The target was a cysteine-rich domain-containing protein from the archaeon Acidilobus. Its site combined helices and loops, with nonpolar patches beside basic side chains.

Target sequence: MALGGGGSGRLLFTGALYQLVPYIEGTVELLRSLERAEGVSWAALRAARVASRRLDLSLLVRPDPELVEWSRRVLRSMARLLLASGAEFDYVPELSDMYSGALLRDYGMAEAFRRHAERVVRAVRSAGYEELIVVDPHTMDTVTRGYQEVLGEGLRAVNYMELVRPTARRGLAATVHDSCVYARKLGIVDRPRELLREAGVNVTEVSRSGRWTYCCGGPLEALLPSLAQAVAATRVRELAGAGDTAITMCPICYVNLRRASRSSGVPIRLLDLAEVIGGE

Starting minibinder, 92 residues: MFREFDDAFEEFLKKFLKLKEEKGLSDEQVITLAKYAASAASGNYDAIYQIVVMQGDKEKFEKIEKKIKKVKDPESIVKIVLYAFGLDDEPD

Folding the sequences together gives this model.
């Protein structure tokens, strides 16, 4: 008989993505430095990326403390938003912070992804959870559609944006950077804008918005890192043309655009949706 | 349904090498096309979408979006990649 996790049937599932992003960023920078320094073969680059994903990232990379603190701040905002909403859910660190496997899938490691997906599904269901509350697009796509594809069964998930309402009101003018995973894979375009409007944010759209969004480079990083960098720089310039502030809703988009802004010298203030609607 | 990227890449590299002279491709272009095709066969279509978004061709984007959701076989993936890069006409 499976042990129940808390009686609500719903589990907050971070997928560890916000927590991992500072380390992912450091790994990307290391691999790009190796690519530039010499004609490193594609095989060597793939092997290094695989090794870094399977190892404790803290042993290989020292993450920017600012990014670590940012990710913690965003997750706290999400927790406060969910608590204020009255939504019922459990947070069980050993389950809630299991990695979804999204990067294994992105790197084309089909068997490793399938094995990891099986572990996550088994752990969550054995604990008695029927539905996950997810907080980022890669985790949501991975635990639903990704697991369905490799196991024949996915997990039910609801995005936190569906459950929350703003707890802060802002006199902020901003543009939106749509995650291509939310917009194109999951069909989530309107809800972030509804939350921002309710929070009093004055949104100015860029020409490449919604399903037509311009990629932050994240989905490309695994296999096409130089293109990912060029794409992110182009996107930063487009967002900066709409004003000084852009709202992201994916931690991978945040770090890619942040890196591109710094390397290109095009300033832009980046805020996660949860920071904006929830305050700090 | 997802394939290992390295296996898919080797298959697509061979397919695009066969098309090299017909399509007037450099070795670098063959490698690039093979990476995009292998990525799609591994379940990641975002690179193909992004190439079309970079071109600014919204009509082509919509056509590819409809087709690529239905495509699983390597020959259809090759045709979609060629179309996305402007190297062939719209596939059936």
């Amino acid at each position: 008989m499976a042990l129940g996790g808390g009686g609500s049937g719903r589990l907050l599932f971070t997928g560890a993505l916000y927590q991992l992003v500072p380390y992912i960023e450091g790994t990307v920078e290391l691999l790009r430095s190796l690519e530039r320094a010499e004609g490193v073969s594609w095989a060597a680059l793939r092997a290094a990326r695989v090794a870094s994903r399977r190892l404790d990232l803290s042993l290989l990379v020292r993450p920017d403390p600012e990014l670590v603190e940012w990710s913690r701040r965003v997750l706290r905002s999400m927790a406060r938003l969910l608590l204020a909403s009255g939504a019922e859910f459990d947070y069980v660190p050993e389950l809630s912070d299991m990695y979804s496997g999204a990067l294994l899938r992105d790197y084309g490691m089909a068997e490793a992804f399938r094995r990891h997906a099986e572990r996550v599904v088994r752990a969550v269901r054995s604990a008695g959870y029927e539905e996950l509350i997810v907080v980022d697009p890669h985790t949501m796509d991975t635990v639903t559609r990704g697991y369905q594809e490799v196991l024949g069964e996915g997990l039910r998930a609801v995005n936190y944006m569906e459950l929350v309402r703003p707890t802060a009101r802002r006199g902020l003018a901003a543009t939106v950077h749509d995650s291509c995973v939310y917009a194109r894979k999951l069909g989530i375009v309107d809800r972030p804008r509804e939350l921002l409007r309710e929070a009093g944010v004055n949104v100015t759209e860029v020409s490449r918005s919604g399903r037509w969004t311009y990629c932050c480079g994240g989905p490309l990083e695994a296999l096409l890192p130089s293109l990912a960098q060029a794409v992110a720089a182009t996107r930063v310039r487009e967002l900066a043309g709409a004003g000084d502030t852009a709202i992201t809703m994916c931690p991978i988009c945040y770090v890619n655009l942040r890196r591109a802004s710094r390397s290109s010298g095009v300033p832009i203030r980046l805020l996660d949706l949860a920071e904006v609607i929830g305050g700090e | 349904m997802f394939r290992e990227f390295d296996d898919a890449f080797e298959e697509f590299l061979k397919k695009f090498l066969k098309l090299k002279e017909e399509k007037g491709l450099s070795d670098e272009q063959v490698i690039t096309l093979a990476k995009y095709a292998a990525s799609a066969a591994s379940g990641n279509y975002d690179a193909i979408y992004q190439i079309v978004v970079m071109q600014g061709d919204k009509e082509k984007f919509e056509k590819i979006e409809k087709k690529i959701k239905k495509v699983k076989d390597p020959e259809s993936i090759v045709k979609i990649v060629l179309y996305a890069f402007g190297l062939d006409d719209e596939p059936d």

Every structure and binding outcome described here was computed rather than measured. Each mutant was compared with its parent, the best design up to that point.

## Mutant 1: A47→P

Binder A47, in helix 3, grazed target L220 and L224. The predicted binding call for A47→P was no change, and the parent stayed. Proline rested more fully on both leucines, apparently without adding enough to matter.

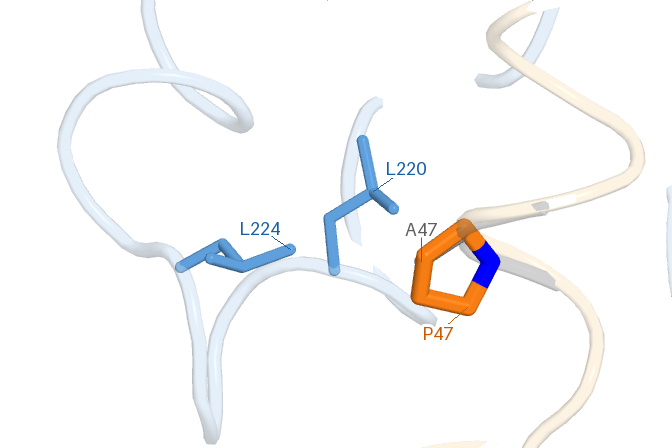
A47→P beside target L220 and L224, with the old side chain gray, the new one orange and target residues blue. Throughout, dashed lines are the polar contacts of just the one model drawn; the text counts only contacts that most of the models share.

## Mutant 2: M54→A

Binder M54, also in helix 3, lay against target Y214 and L227. Modelling flagged M54→A as probably looser than the parent, and it was dropped. No reliable pose emerged, so lost nonpolar packing was only a plausible explanation.

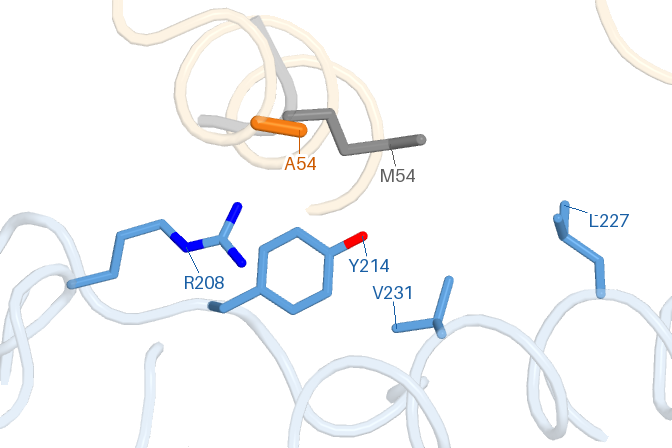
M54→A near target R208, Y214, L227 and V231.

## Mutant 3: Y45→D

Binder Y45, in helix 3, had no consistent partner on the target. In silico, the Y45→D mutant's affinity improved, and it became the parent. Aspartate formed a salt bridge with target K185, probably helping by putting an idle position to work beside a positive charge.

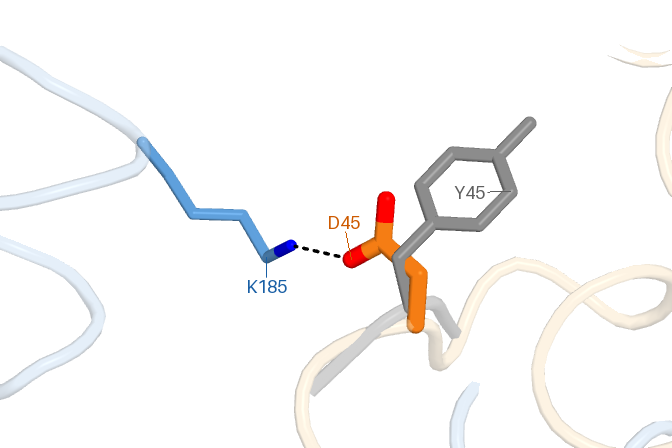
Y45→D beside target K185.

## Mutant 4: M54→A with D45 present

In the new parent, binder M54 touched target Y214 and V231. The computed binding call for M54→A was a loss, and the parent stood. Alanine kept only Y214, and binder D46 lost its bridge to target K185. These losses seemingly outweighed a new bridge from binder D6 to target R49 and new packing of binder F9 and D46 on target W42 and C180, respectively.

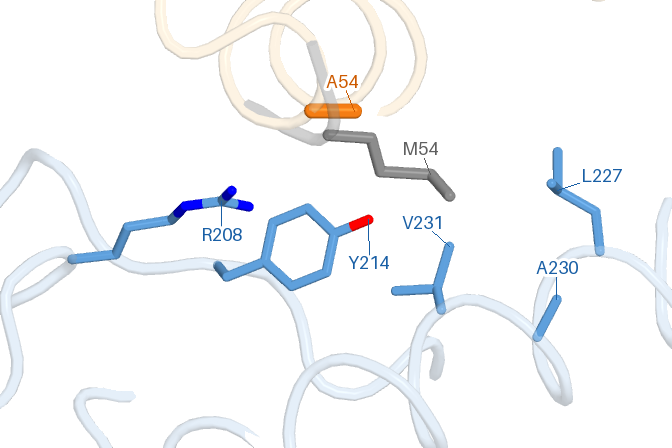
M54→A among target R208, Y214, L227, A230 and V231.

## Mutant 5: D46→L, A47→P, M54→A

Binder D46 paired with target K185, A47 brushed target L220, and M54 lay on target Y214 and V231. The prediction flagged the triple change as probably far tighter than the parent, and all three were carried forward.

L46 nestled against target C180, K185 and P219, and P47 against target P219, L220 and L223. A54 only skimmed target R208 and Y214, while binder Q50 gained a hydrogen bond to that tyrosine. Leucine plausibly suited this largely nonpolar spot, with binder D45 still available to meet the lysine's charge. D46→L was never tried alone, however, so the credit belonged to the combination.

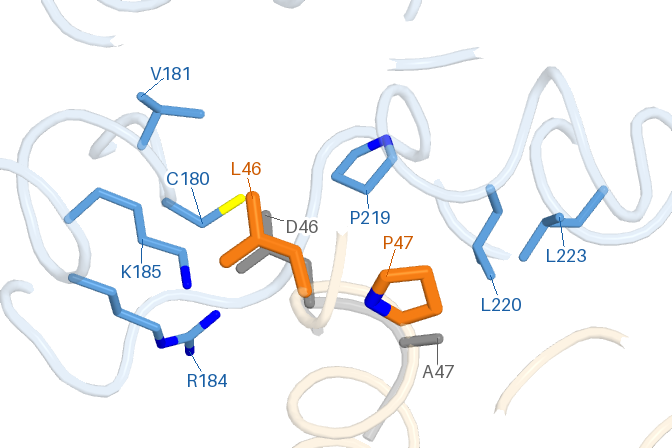
D46→L and A47→P near target C180, K185, P219, L220 and L223.

## Mutant 6: F2→I, Y36→F, Y49→E, K69→E

Binder F2, in the opening loop, touched target E149 and V150, and Y36 in helix 2 touched target L220 and L224. Y49 in helix 3 leaned on target R184, while K69 in helix 4 had no regular partner. In silico, the mutant's affinity improved, and it became the parent.

I2 added target A110, F36 kept both leucines, and E69 remained unengaged. E49 bridged to target R184 and K185, although binder N44 and Q50 lost hydrogen bonds to target P219 and Y214, respectively. Better charge matching was a likely contributor, but no change was isolated.

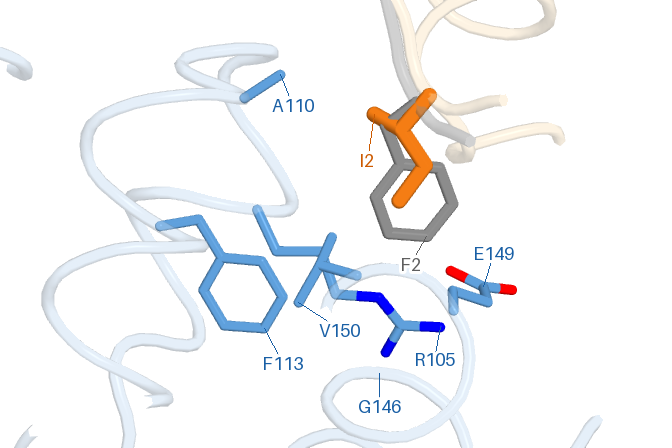
F2→I near target R105, A110, E149 and V150.

## Mutant 7: E11→K

Binder E11, in helix 1, made no lasting contact with the target. The predicted binding call for E11→K was a loss, and glutamate stayed. Lysine found no partner either, yet binder I2 lost target A110 and E149, and binder E4 lost target M109. The contacts did not explain how the charge reversal disturbed that loop.

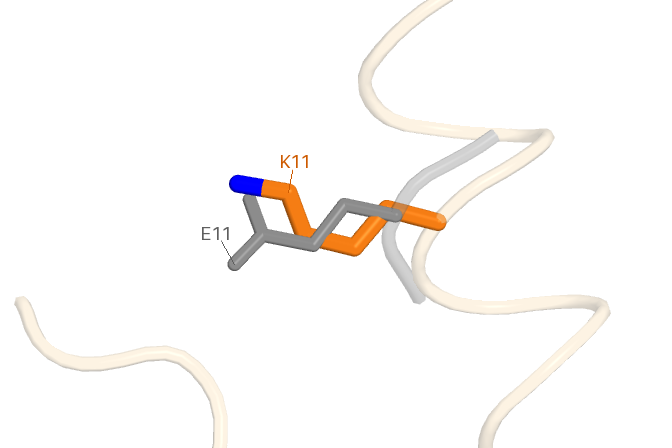
E11→K, with no target residue near enough to draw.

## Mutant 8: F61→L

Binder F61, in helix 4, pressed against target R184, R211 and W212. Modelling flagged F61→L as probably far looser than the parent, which was retained. Leucine held none of these contacts, and the binder shifted on the target. A flat aromatic ring can lie against both arginine and tryptophan, and the smaller, branched leucine presumably lacked the reach and shape.

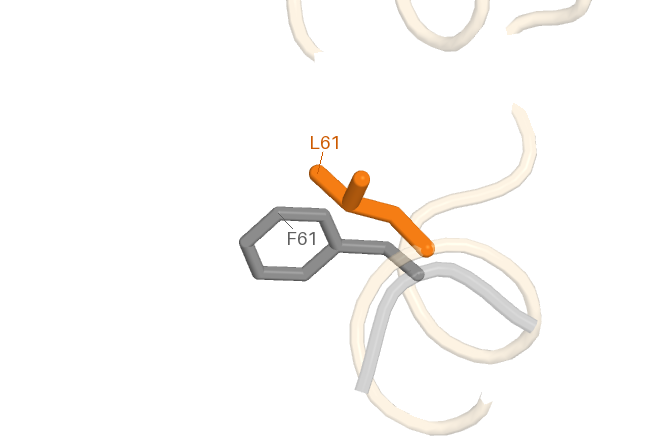
F61→L, with the old binder laid onto the new pose and no target residue close enough to draw.

## Mutant 9: F5→V

Binder F5, in helix 1, touched target G108 and L223 and shared a backbone hydrogen bond with the glycine. In silico, the F5→V mutant's affinity declined sharply, and it was discarded. Valine kept both interactions with G108 but lost L223, which binder F36 now touched. The backbone bond thus seemed insufficient without the ring's packing.

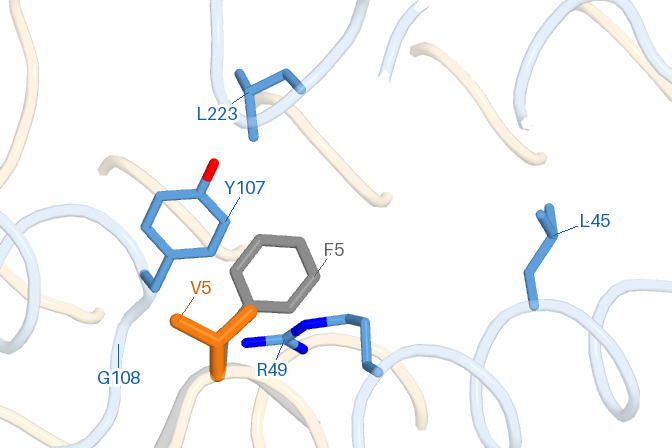
F5→V near target Y107, G108 and L223.

## Mutant 10: E4→D, F5→M, Q50→N

Binder E4, in the opening loop, lay on target M109 and A110 and hydrogen-bonded to the target backbone at A110 and E111. F5 spanned target G108 and L223. Q50, in helix 3, bonded to the backbone of target C215 and touched target V231. The computed binding call for the three changes was a loss, and none was kept.

D4 lost its hydrogen bonds and made only glancing contacts. M5 preserved the phenylalanine's partners and added target Y107, while N50 kept its bond but traded target V231 for Y214. Shortening two polar side chains may have cost reach, though the effects could not be separated.

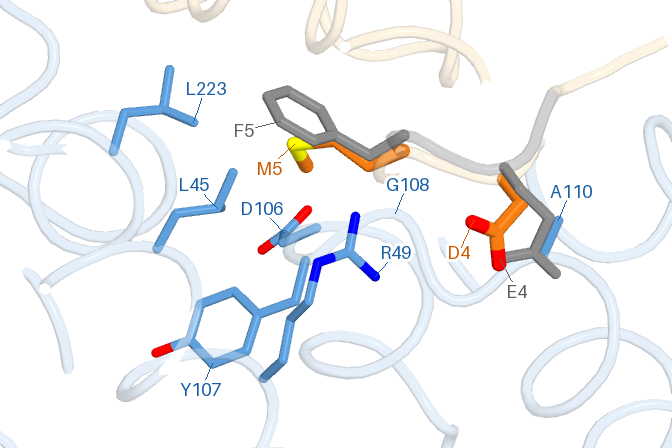
F5→M and E4→D near target R49, Y107, G108, A110 and L223.

## Mutant 11: D6→L

Binder D6, in helix 1, had no stable target contact in this parent. The prediction flagged D6→L as probably looser, and aspartate stayed. Leucine reached target W42 and L45, while binder F61 lost target R211. The added nonpolar contact may have come at the expense of fit elsewhere.

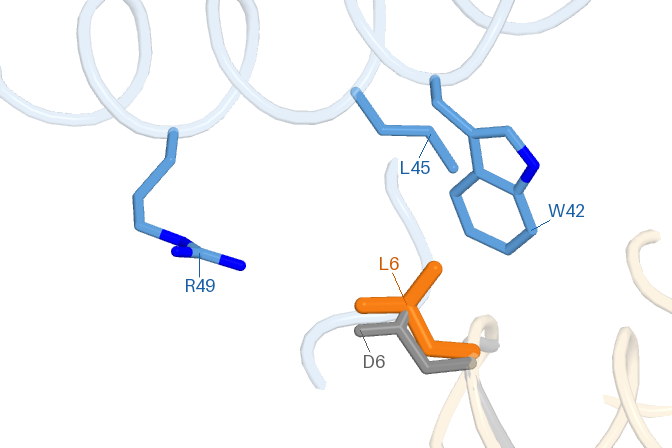
D6→L beside target W42, L45 and R49.

## Mutant 12: S42→L, D45→E, K58→I

Binder S42, in helix 2, lightly touched target R105 and G108. D45 paired with target K185, and K58 in helix 4 rested on target W212. In silico, the mutant's affinity fell far below that of the parent, which stood. Without a trustworthy pose, no new contacts could be read. Crowding by leucine or disrupted contacts at the other two positions remained conjectures.

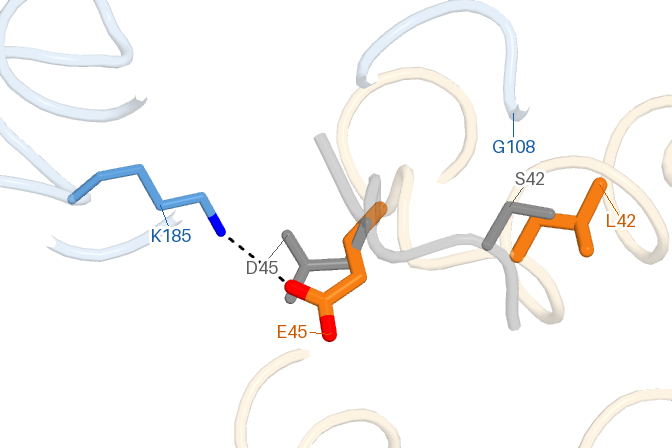
S42→L and D45→E near target G108 and K185.

## Mutant 13: D45→Y, L46→Q, Q50→E, E69→K

Binder D45 bridged to target K185, L46 sat against target C180, K185 and P219, and Q50 bonded to the backbone of target C215. Binder E69 was unengaged. The predicted binding call for these changes was a loss, and they were dropped.

Y45 lost the bridge, Q46 lost target C180, and K69 brought a positive charge near target R211. E50 lost the backbone bond, consistent with a carboxylate lacking glutamine's hydrogen-bond donor. Any of these could have contributed.

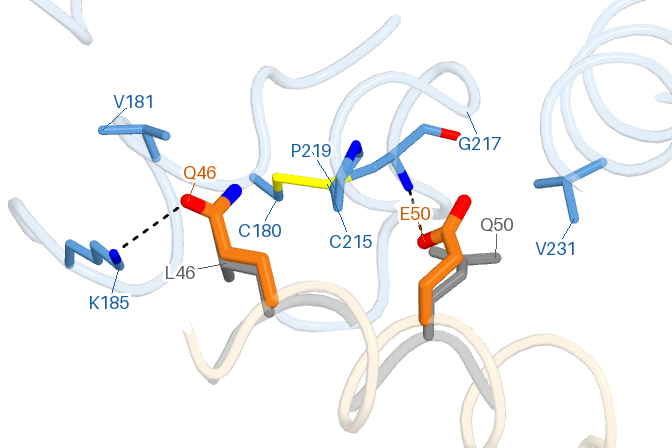
Q50→E and L46→Q near target C180, K185, C215, P219 and V231.

## Mutant 14: E4→L, S39→Y, N44→E

Binder E4 bonded to the target backbone at A110 and E111. S39 in helix 2 touched target L223, and the binder's loop residue N44 grazed target D106 and P219. Modelling flagged the mutant as probably far looser than the parent, and it was discarded. No dependable pose was found. Leucine's side chain cannot form hydrogen bonds and tyrosine may have been too bulky, but the cause stayed unresolved.

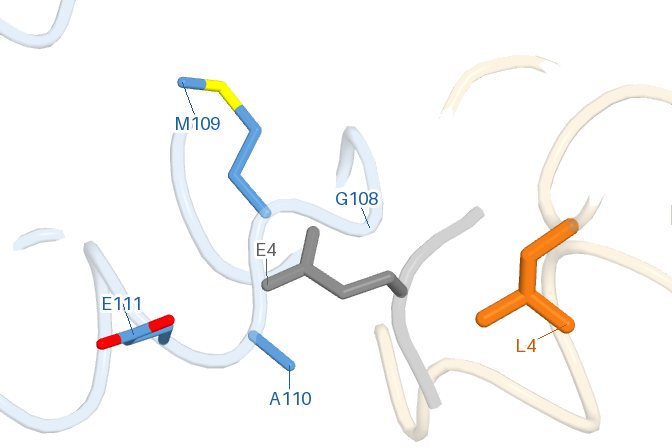
E4→L, with the mutant laid onto the parent's pose, near target G108, M109, A110 and E111.

## The resulting design

Mutant 6 was the best design overall, predicted to bind far better than the start and with a confidently modelled interface. It carried F2→I, Y36→F, Y45→D, D46→L, A47→P, Y49→E, M54→A and K69→E.

Final sequence: MIREFDDAFEEFLKKFLKLKEEKGLSDEQVITLAKFAASAASGNDLPIEQIVVAQGDKEKFEKIEKKIEKVKDPESIVKIVLYAFGLDDEPD

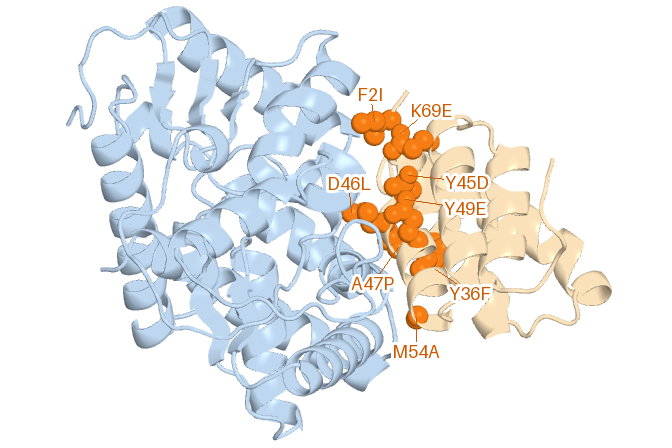
The final complex, with the target pale blue, the binder pale orange and side chains that differ from the start as orange spheres.

The predictions favored a binder whose helix 3 matched both charge and nonpolar shape. Acidic D45 and E49 faced the target's basic R184–K185 patch, while nonpolar L46 and P47, with F36 from helix 2, covered target C180, P219, L220, L223 and L224. Two binder aromatics had strong support from single changes: F5 against target G108 and L223, and F61 against target R184, R211 and W212. Long polar side chains at binder E4 and Q50 reached the target backbone, although they were tested only in combinations.

The predictions disfavored swapping either aromatic for a smaller branched residue, placing lysine at binder position 11 or leucine at 6, and trimming M54 on its own. Less certainly, they argued against bulk at binder positions 39 and 42, a polar residue at 46, and positive charge near target R211.